Biochemist: The target is a TOBE domain-containing protein from Actinokineospora xionganensis: AGFIGSPAMNLHAGTVAGDAVRLGGLDITLPRDTVAAIREQQLSTVTVGVRPESLTVVPSGAPDAFGVVVDLVEELGADALVHGHVAGENGDRLVIRVDGRTPPSLGQEVTVSVRDPEELHLFHPETGERLV

The starting design is a 90-residue minibinder: SSSEEEEEAKEEIEEIIEGLSDGEIEEDVEKVIKILEILVEKLKNSDDPEAYRRLKNILEFLKRRRNDDPEFRRKILKQILEYLIKIMSQ

This is the structural model for those sequences.
Amino acid sequence: AGFIGSPAMNLHAGTVAGDAVRLGGLDITLPRDTVAAIREQQLSTVTVGVRPESLTVVPSGAPDAFGVVVDLVEELGADALVHGHVAGENGDRLVIRVDGRTPPSLGQEVTVSVRDPEELHLFHPETGERLV
Amino acid sequence: SSSEEEEEAKEEIEEIIEGLSDGEIEEDVEKVIKILEILVEKLKNSDDPEAYRRLKNILEFLKRRRNDDPEFRRKILKQILEYLIKIMSQ
């Protein structure tokens, strides 16, 4: 990997409810095979992994998105890494990769979505084994 | 007065920036927290609710990270100080 942030996948505990997992206060509907894997192991909690490049800043008020407060902006040139925490809940830390030309400001709350739910990585909460 | 407090805060911020280095992060963080508390209180009743909210977010974040990794805290503190200098120079 040529990018120093690539190994730093965001890892969060996610609560399973039906065919969705809760991330940042948002219930994200999971792919069918992923739901089957969770049900096979009868898990109510999973570790959810998402790469910084799989998160995107979207306009305020966008559906299927959650709030993130900006804590630190690391400029990398054409890109920037936004370090933040989920607004309004447990304050989980996360890193988002954004276009370096228009990074958000320190202390700003931004609206963030998962670009594609299939880009989520799910792991067993105790063993760390990848579920799909 | 609040103008005198702001002038003292500017001077302290500049001194912290000039001396920012390894090993002394806890004292600097506490000084910046006090500065932020003053600025947040000043903005609480101002015409700029977005500035108030942003500074409040920064203050709460820094308080939350008082005992976090020193290297990460230095990076955060540097950005906070640069931001504060910018807004206080207007």
């Amino acid at each position: 990997a040529g990018f120093i942030g690539s190994p730093a996948m965001n890892l969060h505990a996610g609560t399973v409810a039906g065919d969705a997992v809760r991330l940042g206060g948002l219930d994200i509907t999971l792919p069918r095979d992923t739901v089957a894997a969770i049900r096979e192991q009868q898990l109510s909690t999973v570790t959810v992994g998402v790469r910084p490049e799989s998160l995107t800043v979207v306009p305020s008020g966008a559906p299927d998105a959650f709030g993130v407060v900006v804590d630190l902006v690391e400029e990398l040139g054409a890109d920037a890494l936004v370090h933040g925490h989920v607004a309004g809940e447990n304050g989980d830390r996360l890193v988002i990769r954004v276009d370096g030309r228009t990074p958000p400001s320190l202390g700003q709350e931004v609206t963030v979505s998962v670009r594609d739910p299939e880009e989520l990585h799910l792991f067993h909460p105790e063993t760390g084994e990848r579920l799909v | 007065s609040s103008s005198e407090e702001e002038e003292e805060a500017k001077e302290e911020i500049e001194e912290i920036i000039e001396g920012l280095s390894d090993g002394e992060i806890e004292e600097d963080v506490e000084k910046v927290i006090k500065i932020l508390e003053i600025l947040v209180e000043k903005l609480k009743n101002s015409d700029d609710p977005e500035a108030y909210r942003r500074l409040k977010n920064i203050l709460e974040f820094l308080k939350r990270r008082r005992n976090d990794d020193p290297e990460f805290r230095r990076k955060i503190l540097k950005q906070i100080l640069e931001y504060l200098i910018k807004i206080m120079s207007q």

Where do they meet?

Structural biologist: Binder helix 3 lies against target Val69, Asp71 and Arg93 in the strands, and Leu106 and Gly107 in a loop. The binder's loop residue Asp68 pairs with Arg93, while helix 4 covers target Leu72, Val73 and Glu74. Every structure and effect here comes from a model's assessment of the interface, computed rather than measured.

Biochemist: Call the best design so far the parent. Does the binder mutation p.Gln79Arg compromise recognition?

Structural biologist: Yes, predicted recognition is badly compromised. Gln79, in helix 4, rests against target Leu72 and hydrogen-bonds to the Val73 backbone. With arginine, the binder cannot be placed reliably.

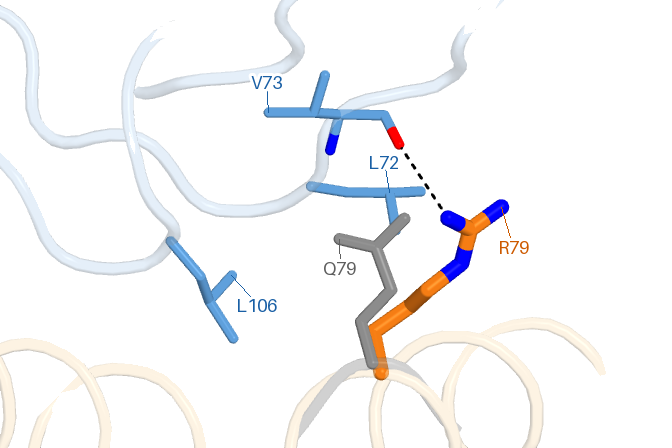
Close-up of p.Gln79Arg, with the old side chain gray, the new one orange, and target Leu72, Val73 and Leu106 blue. The close-ups each come from a single predicted structure, whose polar contacts are dashed; the text follows the consensus of the predictions, so the two can differ.

Biochemist: Summarise the binding consequence of p.Gln79Val.

Structural biologist: Greatly reduced predicted binding, with no convincing complex. Valine is short, and its side chain cannot hydrogen-bond to the target backbone.

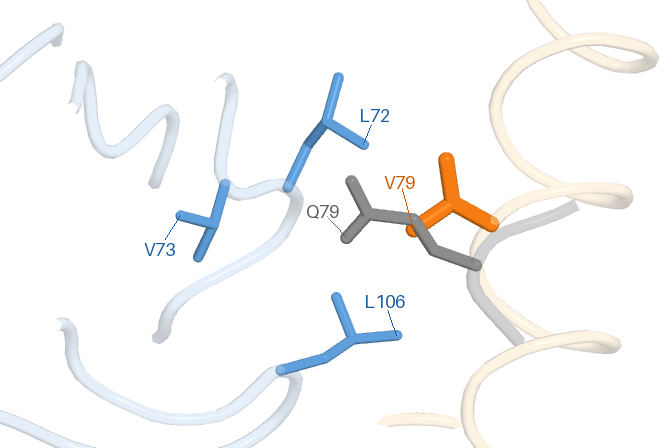
Here p.Gln79Val appears with target Leu72, Val73 and Leu106.

Biochemist: Suppose someone swaps in p.Gln79Phe. Is that an upgrade?

Structural biologist: No, a large predicted downgrade, and the docking is uncertain. A bigger hydrophobic surface apparently cannot replace glutamine's amide.

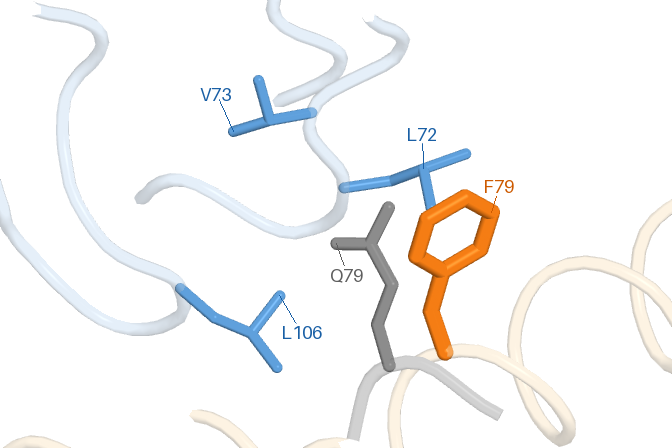
The p.Gln79Phe mutation beside target Leu72, Val73 and Leu106.

Biochemist: What's the effect of p.Met88Leu?

Structural biologist: Neutral, as modelled. Neither side chain at this helix 4 position keeps contact with the target, and methionine stays.

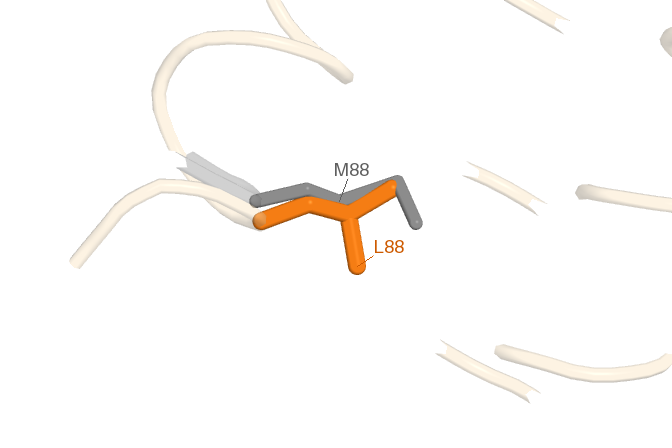
Close-up of p.Met88Leu, with no target residue near enough to draw.

Biochemist: Compared with the parent, does p.Glu4Val improve binding?

Structural biologist: No, predicted binding is on a par, so the parent stands. This helix 1 position has no lasting target contact either way. Elsewhere, binder Lys75 loses its salt bridge to target Glu74, without evident cost.

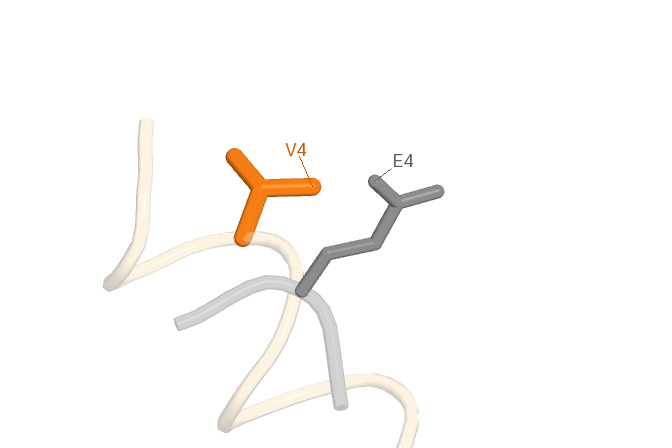
The p.Glu4Val site, with the old binder laid onto the new pose and no target residue nearby.

Biochemist: Is binding diminished in p.Arg54Trp?

Structural biologist: Yes, sharply, in the prediction. Arg54, in helix 3, lies against target Gly107, whereas tryptophan leaves no dependable arrangement. Glycine lets a partner approach its backbone closely, and a rigid ring may obstruct that.

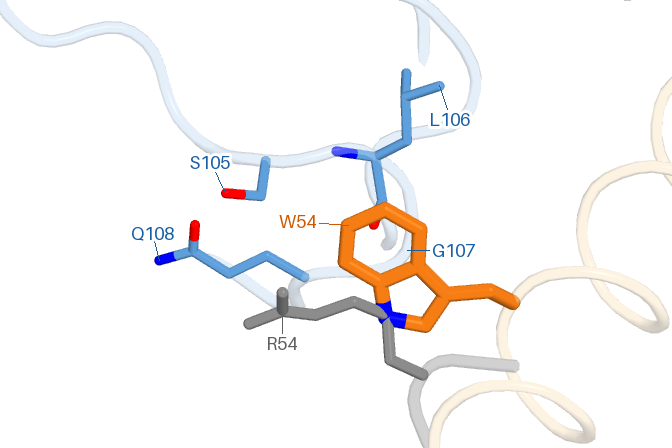
The p.Arg54Trp mutation beside target Ser105 through Gln108.

Biochemist: Does p.Arg54Tyr compromise recognition?

Structural biologist: Yes, modelled recognition suffers severely. The contact with target Gly107 again gives way to uncertain docking, suggesting that aromatics fit this loop poorly.

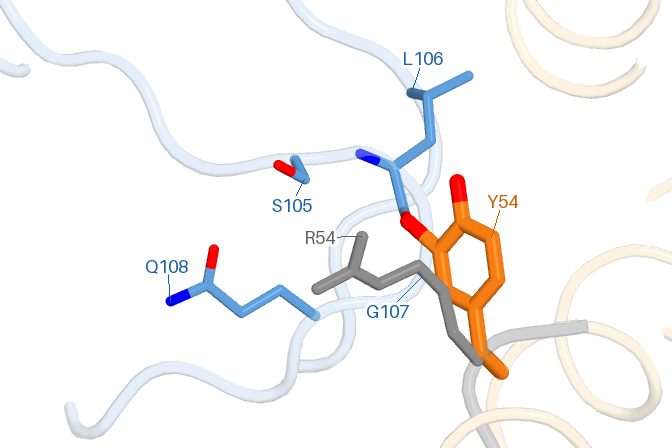
Target Ser105 through Gln108 shown with p.Arg54Tyr.

Biochemist: Sum up the consequence of p.Arg54Leu.

Structural biologist: Reduced predicted binding, though less drastically than with the rings. The binder still lacks a clear placement. Leucine is smaller, but may suffer from offering the target loop's backbone nothing polar.

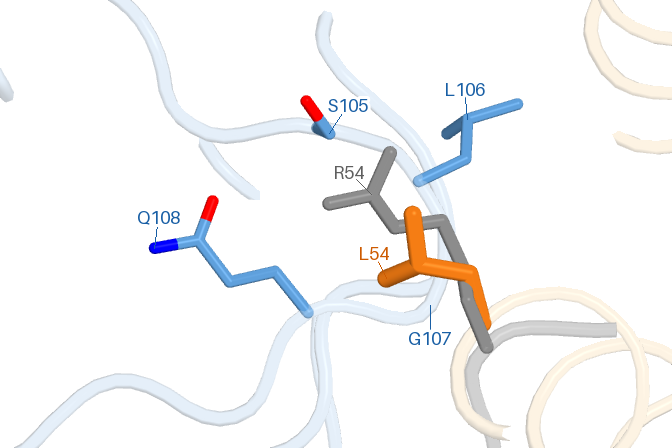
Close-up of p.Arg54Leu with target Ser105 through Gln108.

Biochemist: Would p.Ile58Tyr be an upgrade?

Structural biologist: No, a steep computed downgrade. Ile58, in helix 3, nestles against target Leu106 and Gly107. Tyrosine yields no trustworthy complex, plausibly because it overfills that space.

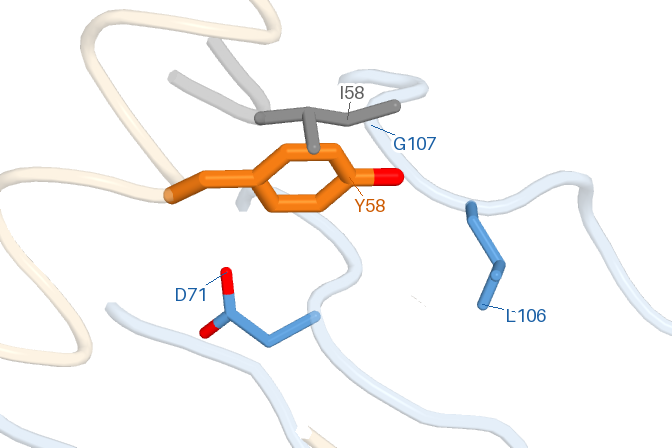
The p.Ile58Tyr mutation with target Asp71, Leu106 and Gly107.

Biochemist: What's the effect of p.Gln79Met?

Structural biologist: Negative, and strongly so in the model, with the docking unresolved. Methionine has roughly glutamine's reach without its amide, which points to the hydrogen bond with target Val73 as the feature that matters.

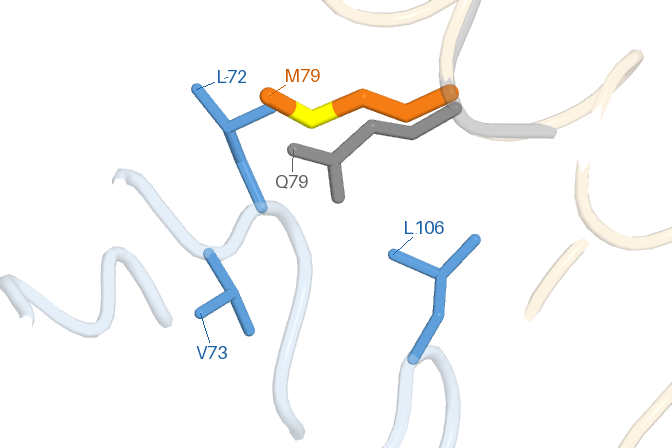
The p.Gln79Met variant laid onto the earlier pose, with target Leu72, Val73 and Leu106.

Biochemist: Against the parent, has p.Arg54Asn improved binding?

Structural biologist: Yes, predicted binding improves greatly, and this becomes the parent. Asn54 keeps the contact with target Gly107 and adds Gln108, while binder Phe72 gains target His83. A compact polar side chain probably seats against this loop better than long arginine, leucine or a ring.

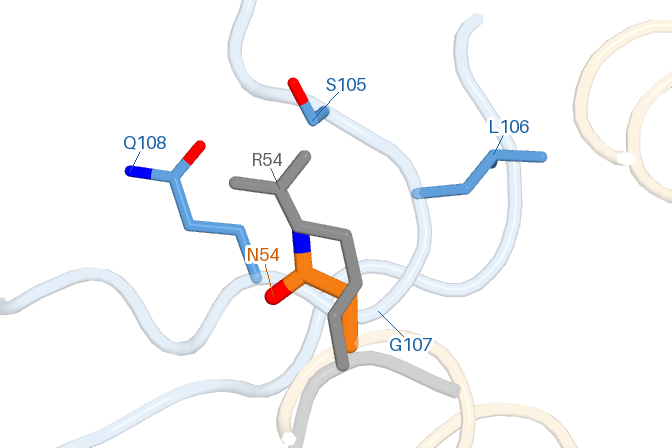
The p.Arg54Asn mutation beside target Ser105 through Gln108.

Biochemist: Is binding diminished by p.Ile76Val?

Structural biologist: No, it is predicted to be enhanced, and valine carries forward. Both residues meet target Leu72 from helix 4, but binder Gln79 now also reaches target Leu106. Trimming one carbon may let the helix settle more snugly.

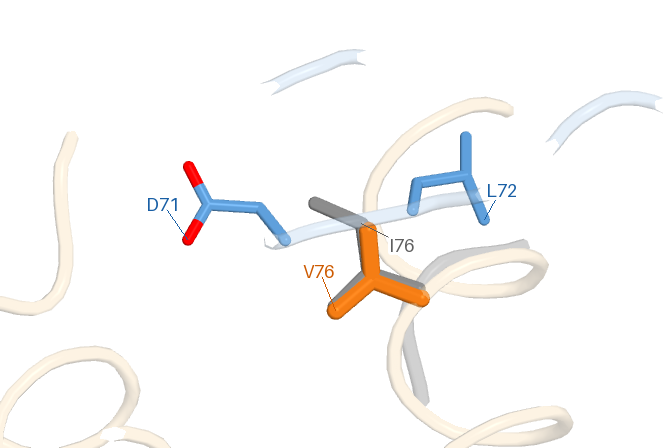
Close-up of p.Ile76Val with target Asp71 and Leu72.

Biochemist: Does p.Asn57Glu + p.Asp68Ser + p.Tyr83Thr compromise recognition?

Structural biologist: Yes, computed recognition is heavily compromised. In the parent, Asn57 on helix 3 touches target Val69 and Gly107, hydrogen-bonding to the latter's backbone. Binder Asp68 forms a salt bridge with target Arg93, and Tyr83 on helix 4 leans on target Leu106. The variant has no reliable placement, and this step cannot single out a culprit.

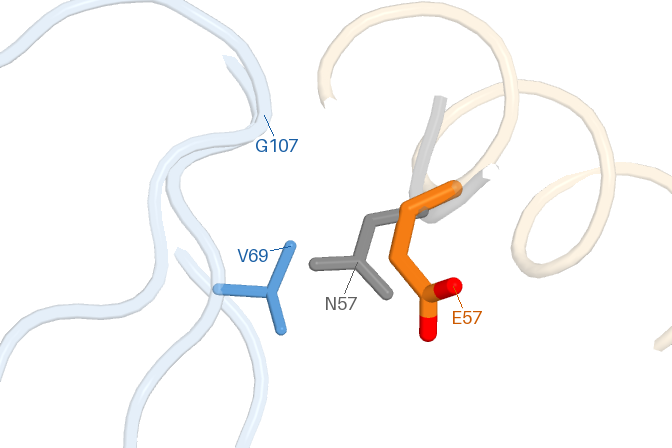
The p.Asn57Glu mutation with target Val69 and Gly107.

Biochemist: Summarise the consequence of p.Ile13Ala + p.Arg65Met + p.Ile80Thr.

Structural biologist: Enhanced predicted binding, so all three join the parent. Position 13, in helix 1, holds no target contact before or after. On helix 3, Arg65 by now has no consistent partner, while Met65 grazes target Arg93. Position 80, in helix 4, only brushes target Leu106 either way. Binder Phe61 gains target Arg93, and Asn54 loses target Gln108. Removing a positive charge near Arg93 might help, but no mutation here is isolated.

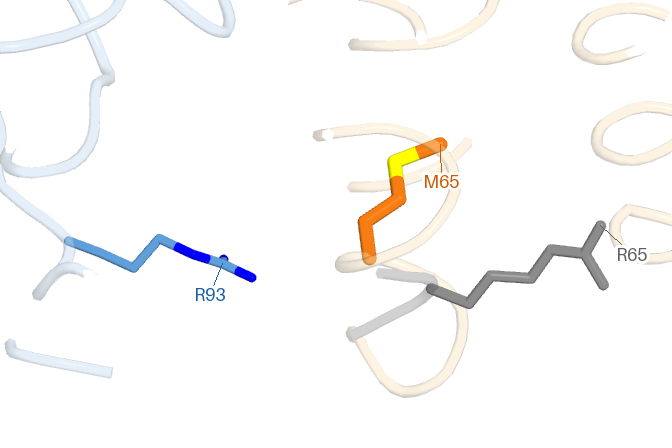
Close-up of p.Arg65Met with target Arg93.

Biochemist: Suppose someone swaps in p.Asn54Gln. An upgrade?

Structural biologist: No, more of a wash in the prediction, so asparagine stays. Gln54 still meets target Gly107 and adds a hydrogen bond to the Leu106 backbone. Perhaps offsetting that, binder Phe61 loses target His85, and Gln79 loses target Leu106.

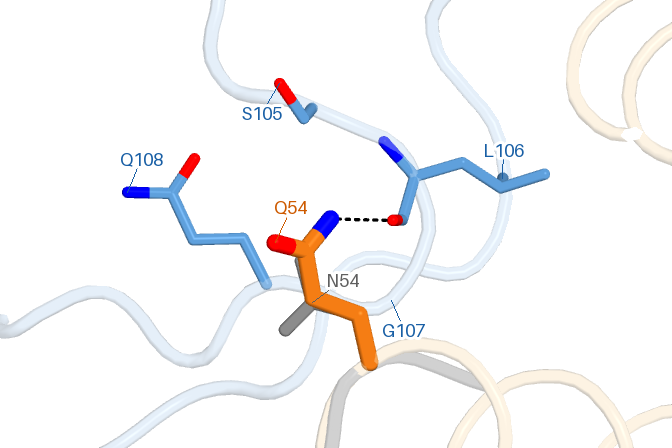
The p.Asn54Gln mutation beside target Ser105 through Gln108.

Biochemist: And the effect of p.Arg64Gln?

Structural biologist: Neutral, by prediction, and it isn't kept. From helix 3, Arg64 skims target His85, Gly88, Gly91 and Arg93, while glutamine skims only Arg93. Binder Asn54 regains target Gln108 as Phe61 loses target His85. The position seems peripheral.

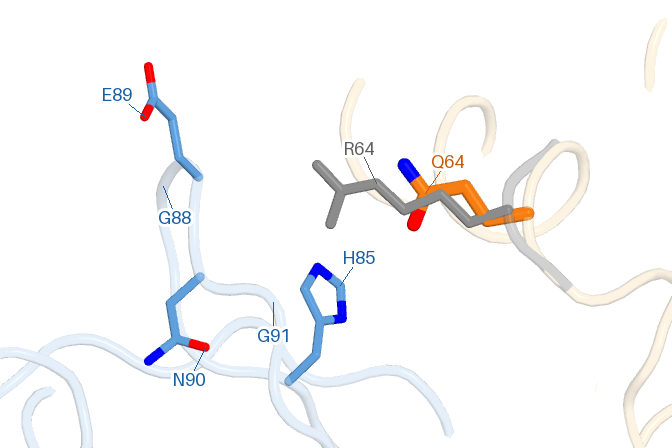
Close-up of p.Arg64Gln with target His85 and Gly88 through Gly91.

Biochemist: Relative to the parent, does p.Asn54Gln + p.Phe72Val + p.Tyr83Val improve binding?

Structural biologist: No, predicted binding declines. Gln54 again bonds to the target's Leu106 backbone. In helix 4, Phe72 covers target Leu72, but Val72 meets target Phe3 instead, and position 83 only brushes Leu106 either way. Binder Phe61 loses target His85 and Arg93, and Gln79 loses target Leu72. Since p.Asn54Gln alone is neutral, the valines probably contribute, though this step cannot separate them.

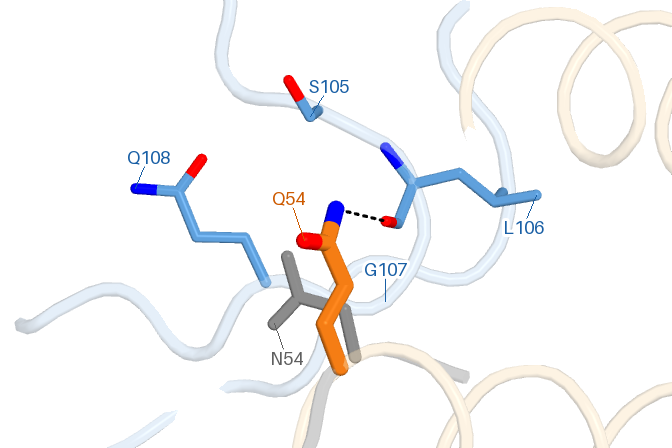
Target Ser105 through Gln108 shown with p.Asn54Gln.

Biochemist: Is binding diminished in p.Lys75Met?

Structural biologist: No, modelled binding is about the same, and lysine stays. Methionine preserves this helix 4 contact with target Leu72 but gives up the salt bridge to Glu74, while binder Gln79 loses target Leu106. The charge pair looks dispensable.

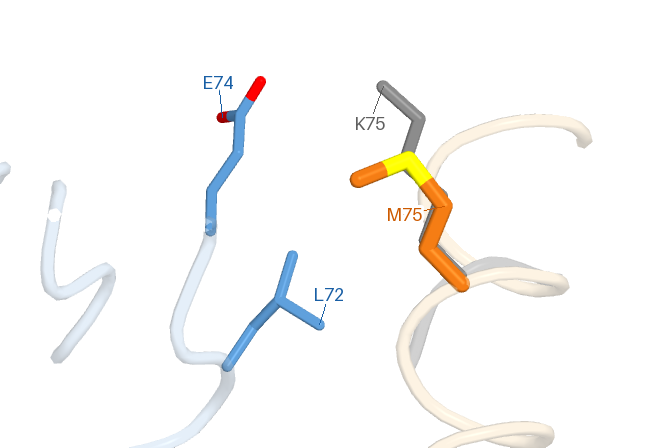
The p.Lys75Met mutation with target Leu72 and Glu74.

Biochemist: Does p.Val76Trp compromise recognition?

Structural biologist: Yes, predicted recognition is compromised. Tryptophan trades valine's contact with target Leu72 for packing against Asp71 and a hydrogen bond to its backbone. Binder Asn54 and Tyr83 also gain packing against target Gln108 and Leu106, respectively. These additions apparently cannot replace a compact fit at Leu72.

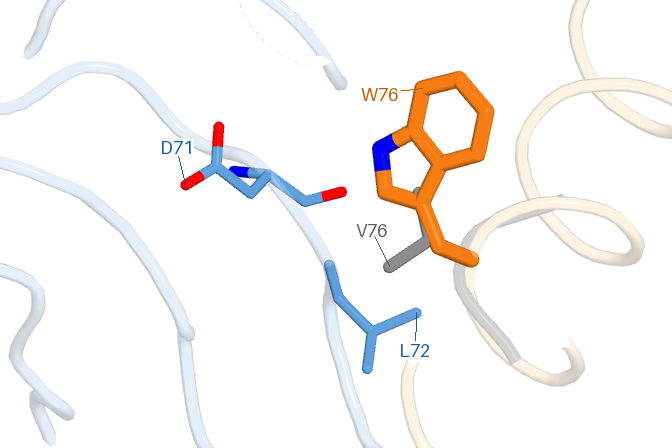
Close-up of p.Val76Trp with target Asp71 and Leu72.

Biochemist: Which design comes out best overall?

Structural biologist: The one carrying p.Ile13Ala + p.Arg54Asn + p.Arg65Met + p.Ile76Val + p.Ile80Thr. It is predicted to bind far better than the start, with a confidently modelled interface.

Its sequence is: SSSEEEEEAKEEAEEIIEGLSDGEIEEDVEKVIKILEILVEKLKNSDDPEAYRNLKNILEFLKRMRNDDPEFRRKVLKQTLEYLIKIMSQ

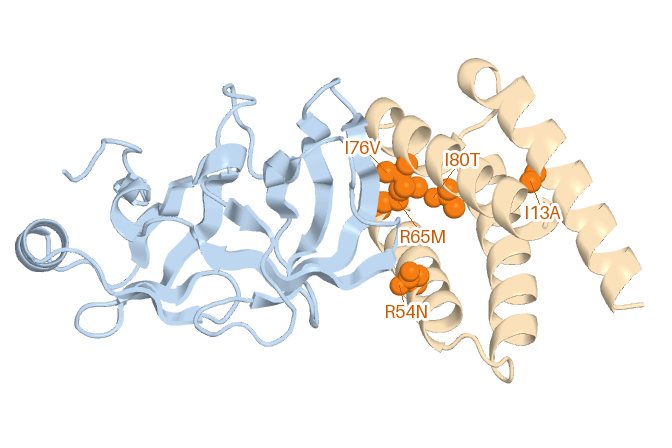
The whole final complex, with the target pale blue, the binder pale orange, and side chains that differ from the start as orange spheres.

Biochemist: So what does this target want from a binder?

Structural biologist: The predictions favor amides against its backbone and closely fitted hydrophobic packing. On binder helix 3, that means asparagine or glutamine at 54, Asn57 bonding to target Gly107, and Ile58 against target Leu106. Binder Phe61 spans target Asp71, His85 and Arg93, and binder Asp68 pairs with that arginine, although positions 57, 61 and 68 are never varied alone.

On helix 4, they favor Gln79 bonding to the target's Val73 backbone, with target Leu72 surrounded by Phe72, a small Val76, and lysine or methionine at 75. They argue against replacing Gln79, putting leucine or arginine at 54, or placing large aromatics at 54, 58 or 76.